The target was a bacterial BrnT family toxin.

Target sequence: MLEFEWDDEKAASNLTKHGVAFADAKRLFDDIHALHYSDRSMDYEEERFIGIGIVNGLVLTVVYTERGDRIRLISARKATRHEQKAYDQARQD

Starting nanobody, numbered sequentially along the chain: QLQLVESGGGLVQAGGSMRLSCAASRNIEDMNVGWHRQAPGKQRELVAKIALGIATYADSVKGRFTISRDNTKNTVYLQMNSLKVEDTAVYYCAAFDIPGIRQYWGQGTQVTVSS

The predicted pose of the binder on its target:
Amino acid sequence: MLEFEWDDEKAASNLTKHGVAFADAKRLFDDIHALHYSDRSMDYEEERFIGIGIVNGLVLTVVYTERGDRIRLISARKATRHEQKAYDQARQD
Amino acid sequence: QLQLVESGGGLVQAGGSMRLSCAASRNIEDMNVGWHRQAPGKQRELVAKIALGIATYADSVKGRFTISRDNTKNTVYLQMNSLKVEDTAVYYCAAFDIPGIRQYWGQGTQVTVSS
């Protein structure tokens, strides 16, 4: 069972900016069809990951990191056209 | 090019256990790897998936099946416990390459659960 955490100020900012609550976004991790991969665009001390998955009928993109046994949510937004295409292709097969 | 080869299938009695292996021809650590199954006359379904450190399961196999991988051997496993006749199917390993938006499939291995 995955445990989640996040910065409350970032969660509030994310909801204002993207319309996505982190409490909803964590449900992406229940989607068996979700895609997960390393975010190679950021090469800092802490490795970041990207999940693309469906929540309440909408494909989202979530940026997260691992903190011990916990998943730390960093941002959540609607998937781009390319991300949606990848999700649809993986699910179609 | 990526090749996937499933092994470990066969005949097992209901309530028994079986482990499937999916050997890859190269490193698939950064790919999303899943086990699908197709029973006669039914659509193929994804039953277990491992992506990075996240394992996810279909409701029909939760608590009975465990997906894992050994990146040093480029191999993904499916441990199947408490097998039911309904688990009878051809099991396929699939790996999804996200940058290429492409899924690679193995040839499948038959699992038959007898009552």
């Amino acid at each position: 069972m995955l445990e989640f955490e996040w910065d409350d100020e970032k969660a509030a900012s994310n909801l204002t900016k993207h319309g996505v609550a982190f409490a909803d976004a964590k449900r992406l991790f229940d989607d068996i069809h979700a895609l997960h991969y390393s975010d190679r665009s950021m090469d800092y001390e802490e490795e970041r990951f990207i999940g693309i998955g469906i929540v309440n009928g909408l494909v989202l993109t979530v940026v997260y990191t691992e903190r011990g046994d916990r998943i730390r949510l960093i941002s959540a937004r609607k998937a781009t056209r390319h991300e949606q295409k990848a999700y649809d292709q993986a699910r179609q097969d | 090019q990526l090749q996937l080869v499933e092994s470990g299938g066969g005949l097992v009695q209901a309530g028994g256990s079986m482990r499937l292996s999916c050997a890859a021809s190269r490193n698939i650590e950064d790919m999303n790897v899943g086990w699908h199954r197709q029973a006669p006359g039914k659509q193929r379904e994804l039953v277990a998936k491992i992506a990075l450190g996240i394992a996810t399961y279909a409701d029909s196999v939760k608590g009975r099946f465990t997906i894992s991988r050994d990146n040093t051997k480029n191999t993904v496993y499916l441990q199947m416990n408490s097998l039911k006749v309904e688990d009878t199917a051809v099991y396929y390993c699939a790996a999804f390459d996200i940058p290429g938006i492409r899924q690679y499939w193995g040839q499948g291995t038959q699992v038959t659960v007898s009552s």

All structures and binding effects described here were computed, and none has been checked by experiment.

Round 1 tried T56->N in the binder's CDR2, and the variant was predicted to gain affinity. Threonine had rested against target I32. Asparagine kept that contact and added a hydrogen bond to the backbone of target F29, probably because its amide could reach farther than threonine's hydroxyl. This design became the baseline.

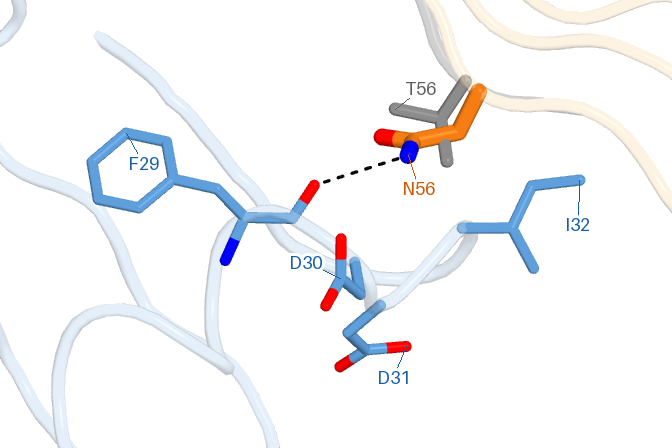
T56->N beside target F29 and I32, with the old side chain in gray, the new one in orange and target residues in blue. Throughout, dashed lines are the polar contacts of just the one model drawn; some don't hold up in repeat predictions, and the text doesn't count them.

In round 2, according to the prediction, N56->L made the binder worse at holding the target. Leucine still lay against target I32, but a hydrocarbon side chain cannot hydrogen-bond to the F29 backbone, which likely accounted for the loss. N56 stayed.

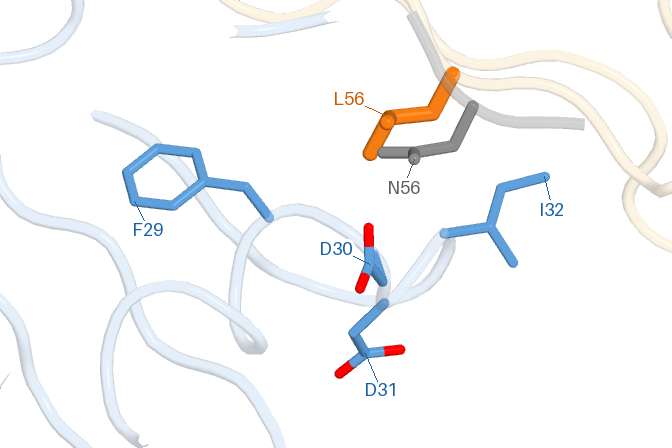
N56->L next to target F29, D30, D31 and I32.

Round 3 examined N32->S + N56->L + F96->Y + I101->L, and modeled binding fell sharply. The variant could not be placed reliably on the target. In the baseline, binder N32 had touched target L35 and bonded to the H36 backbone, while CDR3's F96 and I101 leaned on the target helix carrying A86, Q89 and A90. N56->L had already hurt alone, but the other mutations' shares could not be separated. None was kept.

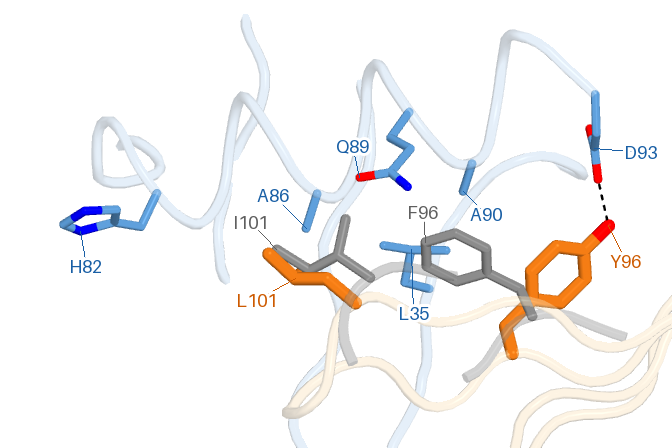
F96->Y + I101->L near target L35, A86, Q89 and A90.

The N56->E variant of round 4 was expected to lose much of its affinity and was dropped. No dependable complex emerged. Glutamate is longer than asparagine, cannot donate a hydrogen bond when charged, and would sit near the target's acidic D30 and D31, so repulsion may have contributed.

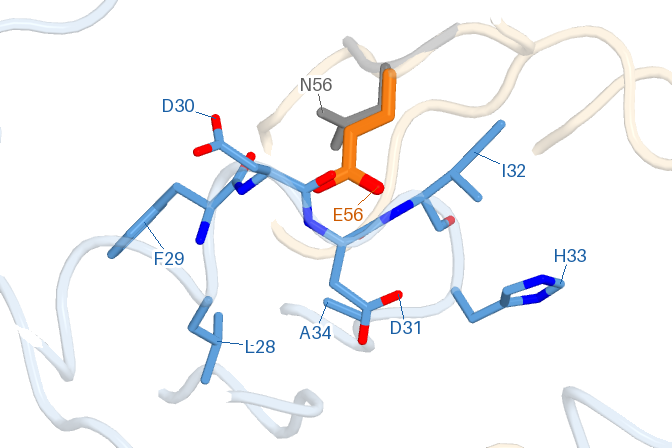
N56->E laid onto the baseline's pose, near target F29, D30, D31 and I32.

Round 5's prediction had N56->V making the binder far worse at holding the target, so N56 remained. The binding geometry was uncertain. Valine, like leucine, has no polar group to offer the backbone of target F29, though the contacts did not explain why it fared worse than leucine.

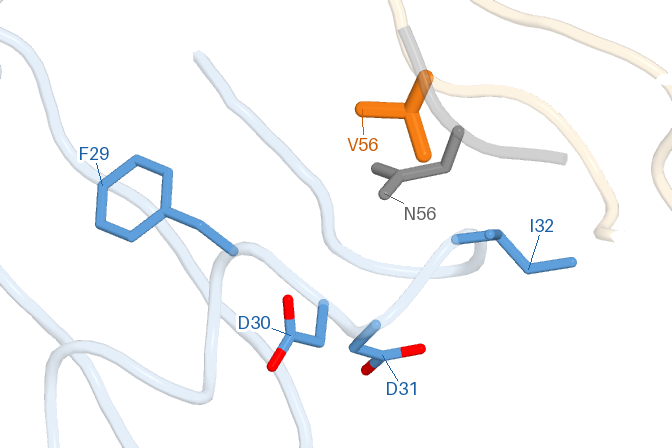
N56->V alongside target residues F29 through I32.

Round 6 looked at I54->Q, which greatly diminished predicted binding and was discarded. The binder's I54, in CDR2, had nestled among the rings of target F29, H36 and Y64. With glutamine there was no trustworthy placement, suggesting that a polar amide suited this aromatic patch poorly.

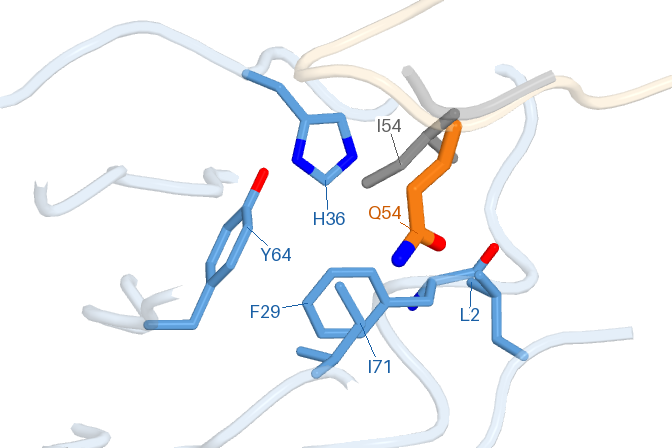
I54->Q overlaid on the baseline's pose, among target F29, H36 and Y64.

In round 7, the K49->T variant was predicted to lose a great deal of affinity. This CDR2 lysine had lain along target I32 and hydrogen-bonded to the backbone of H33 and A34. Threonine still touched I32 but bonded to that residue's backbone instead. The binder shifted, and its F96 came away from target L35 and Q89. Lysine's reach apparently helped position the wider interface, and K49 was retained.

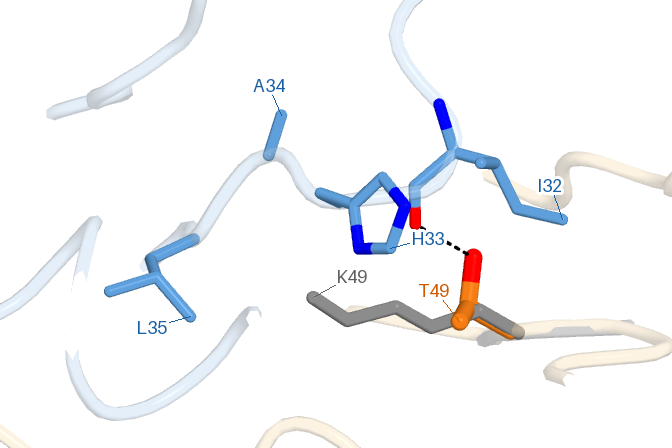
K49->T beside target I32, H33, A34 and L35.

Round 8 combined K49->L + I54->F + N56->M + A58->F, all in CDR2, and by the prediction the binder's hold became far weaker. No credible bound arrangement was found. The mutations removed the groups with which K49 and N56 had bonded to the target backbone, and added bulky rings at 54 and at 58, where alanine had only grazed target I32. Any of these could have mattered, and the baseline stood.

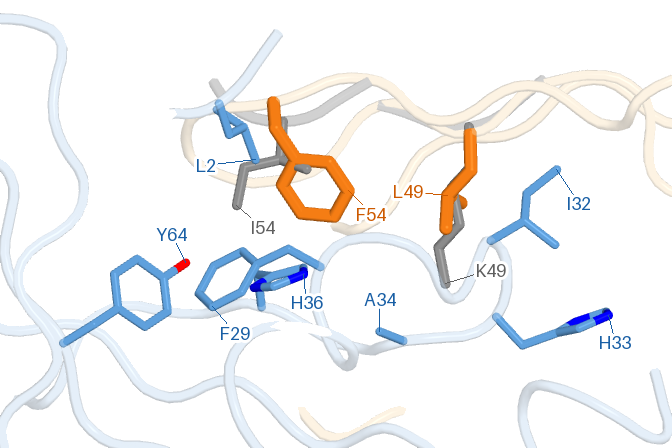
I54->F + K49->L laid onto the baseline's pose, with target F29, I32, H33, H36 and Y64.

Round 9 tested L52->N, and computed binding was greatly reduced. The binder's L52, also in CDR2, had sat against target H36, Y37 and F49. The variant's position on the target was unresolved, but a polar amide would plausibly cover those rings less well than leucine did. L52 stayed.

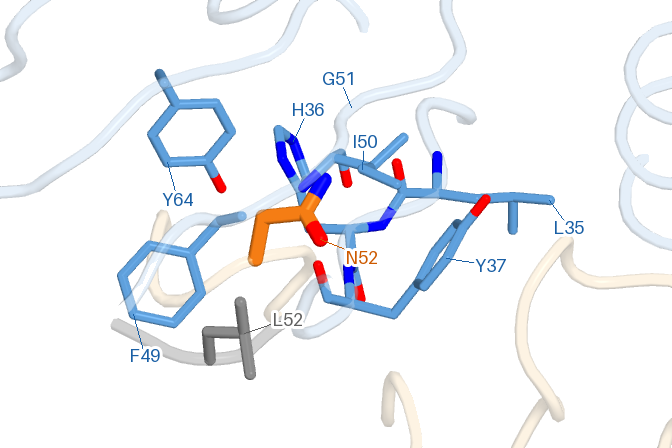
L52->N superimposed on the baseline's pose, near target H36, Y37 and F49.

The I101->M variant of round 10 was expected to gain affinity. In CDR3, isoleucine had touched A86 and Q89 on the target helix, whereas methionine lay against K85 and A86. Binder framework residue R44 also settled against target D93. A flexible, unbranched chain may have followed the helix surface more comfortably. M101 joined N56 in the baseline.

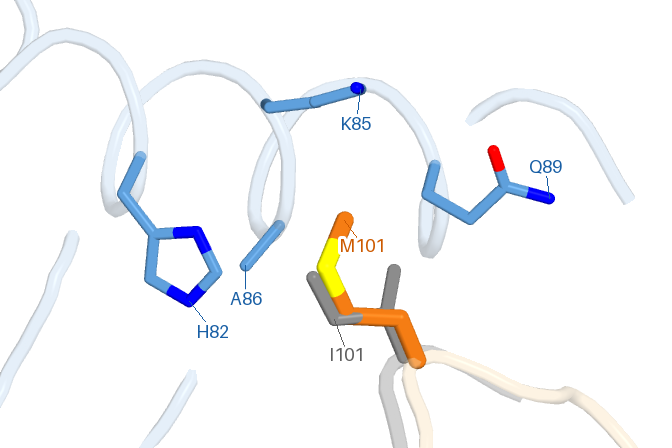
I101->M beside target H82, K85, A86 and Q89.

Round 11 brought G53->S + F96->Y + I98->V + Q103->M, which the prediction said made the binder better at holding the target. Where glycine had made no lasting contact, S53 hydrogen-bonded to target E66. Y96 kept phenylalanine's contacts with target L35 and A90 and, with a hydroxyl now available, bonded to Q89 and the A86 backbone.

V98 touched target L35 as well as the Y37 that isoleucine had reached, and M103 rested on target A90, which glutamine had only brushed. Binder M101 gained packing and a backbone hydrogen bond with target Q89, while binder R44 lost its packing on target D93. The new hydrogen bonds were a plausible source of the gain, but no single mutation could be credited. All four entered the baseline.

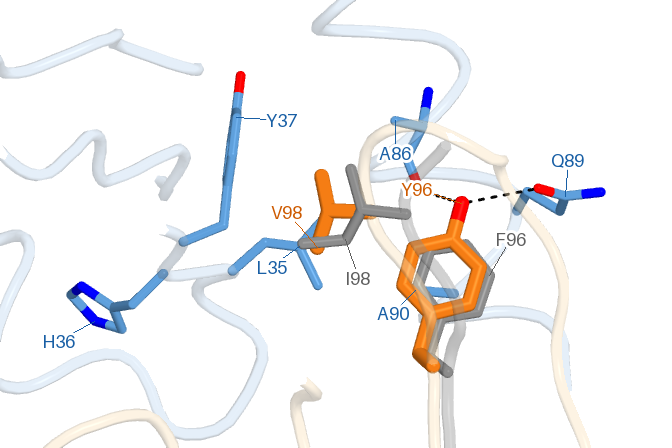
F96->Y + I98->V with target L35, Y37, A86, Q89 and A90.

Round 12 examined N32->T + K49->T + S53->Q + Y96->G, and predicted binding dropped steeply. Glycine gave up all of the tyrosine's contacts, and T49 again bonded to the backbone of target I32 in place of H33 and A34. T32 kept the bond to target H36 but lost L35, and binder L52 moved from target H36 and Y37 toward Y64. Q53 retained the bond to target E66 and added packing on L2, E66 and I71. K49->T, costly on its own, and the missing ring were the likeliest culprits. The set was rejected.

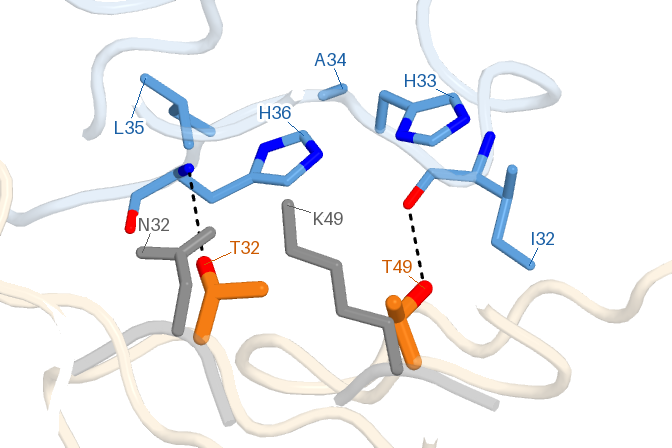
K49->T + N32->T along target residues I32 through H36.

In round 13, the G100->L variant was predicted to keep about the baseline's affinity. Neither residue made a persistent contact with the target from this CDR3 position, so the added hydrophobic surface seemingly had nothing to cover. G100 was left in place.

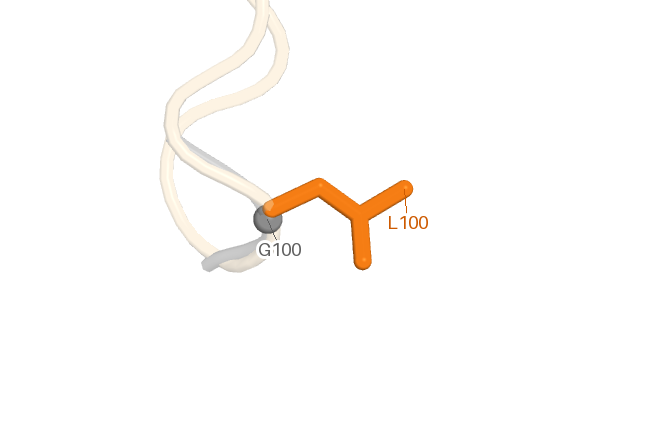
G100->L, with no target residue close enough to be drawn.

According to round 14's prediction, N32->L made the binder far worse at holding the target. Leucine preserved this CDR1 position's contact with target L35 but lost the hydrogen bond to the H36 backbone. The disturbance spread: binder K49 traded its backbone bond to target H33 for one to I32, binder L52 left target H36, and binder Y96 lost its bond to target Q89. N32 appeared to keep its neighbors aligned, and it stayed.

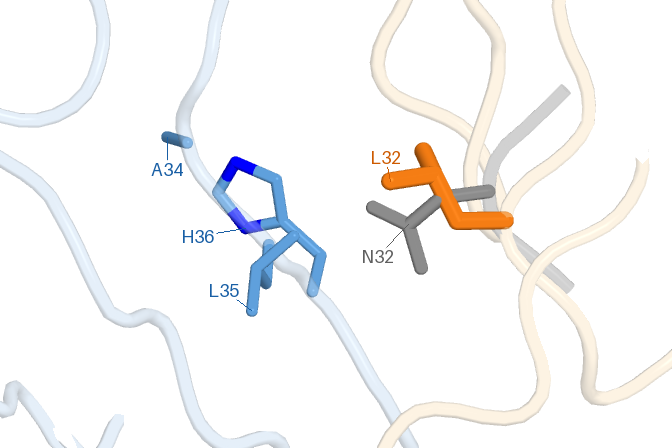
N32->L next to target A34, L35 and H36.

Round 15 looked at M103->S, which left modeled binding essentially unaffected. Methionine had rested on target A90, while serine touched and hydrogen-bonded to target D93. One interaction seemed to make up for the other, and the baseline kept M103.

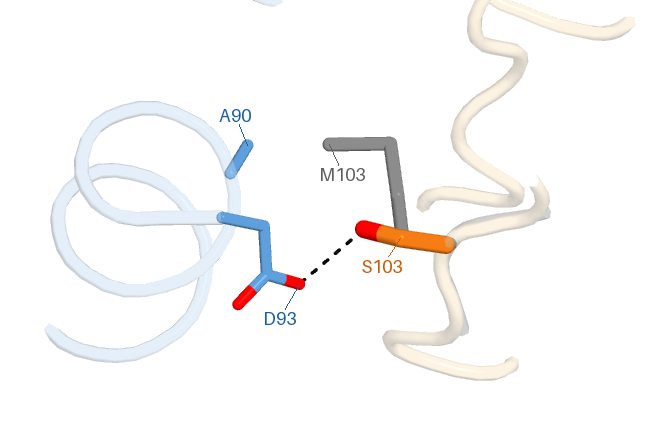
M103->S near target A90 and D93.

Round 16's variant, D30->T + I54->W + Y96->W + M101->F, was expected to lose much of its affinity. The salt bridge from binder D30 to target R40 disappeared, and F101 found no stable contact. W96 still covered target L35 and A90 but lacked tyrosine's hydrogen bonds. W54 spread beyond target F29 and H36 to L2, Y64 and I71, while binder N32 and L52 lost their packing on target L35 and Y37, respectively. The losses presumably outweighed the extra packing, though no mutation could be singled out. None was adopted.

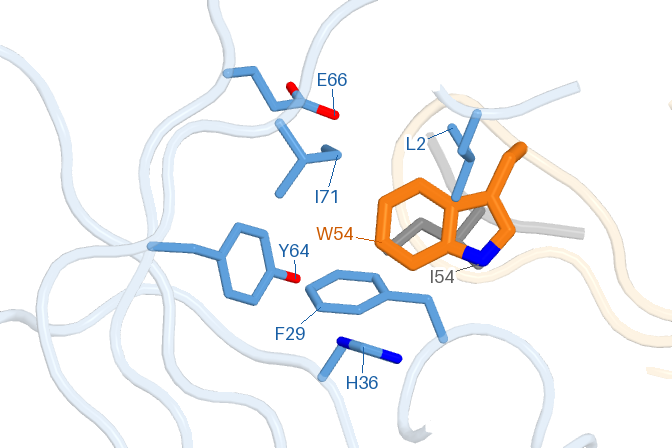
I54->W among target L2, F29, H36, Y64 and I71.

The best design was the baseline from round 11, carrying G53->S + T56->N + F96->Y + I98->V + I101->M + Q103->M. It was predicted to bind far better than the starting nanobody, with a confidently modeled interface.

Final sequence: QLQLVESGGGLVQAGGSMRLSCAASRNIEDMNVGWHRQAPGKQRELVAKIALSIANYADSVKGRFTISRDNTKNTVYLQMNSLKVEDTAVYYCAAYDVPGMRMYWGQGTQVTVSS

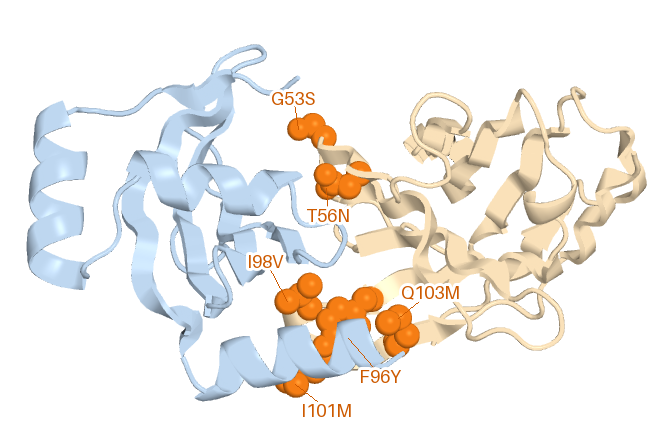
The whole final complex, with the target in pale blue, the binder in pale orange and side chains that differ from the start as orange spheres.

Against this target, the predictions favored a binder that hydrogen-bonded to the exposed backbone between target F29 and H36. That called for asparagine at binder positions 32 and 56 and a long lysine at 49. Beside these anchors, they favored aliphatic side chains, the binder's L52 and I54, over the rings of target F29, H36, Y37 and F49.

Along the target helix from K85 to A90, the preferred binder residues were a flexible methionine at 101 and a tyrosine at 96, able both to pack and to hydrogen-bond. Y96 was supported only as part of a group with S53, which bonded to target E66, V98, which covered target L35 and Y37, and M103. The best design also kept its acidic D30 opposite target R40, while binder positions 100 and 103 each tolerated a very different residue.

The predictions argued against hydrophobic replacements at 32 or 56, a negative charge at 56, a short side chain at 49 and polar amides at 52 or 54. Combinations that put aromatic bulk at 54 or removed the tyrosine at 96 also fared badly, although those mutations were never tried alone.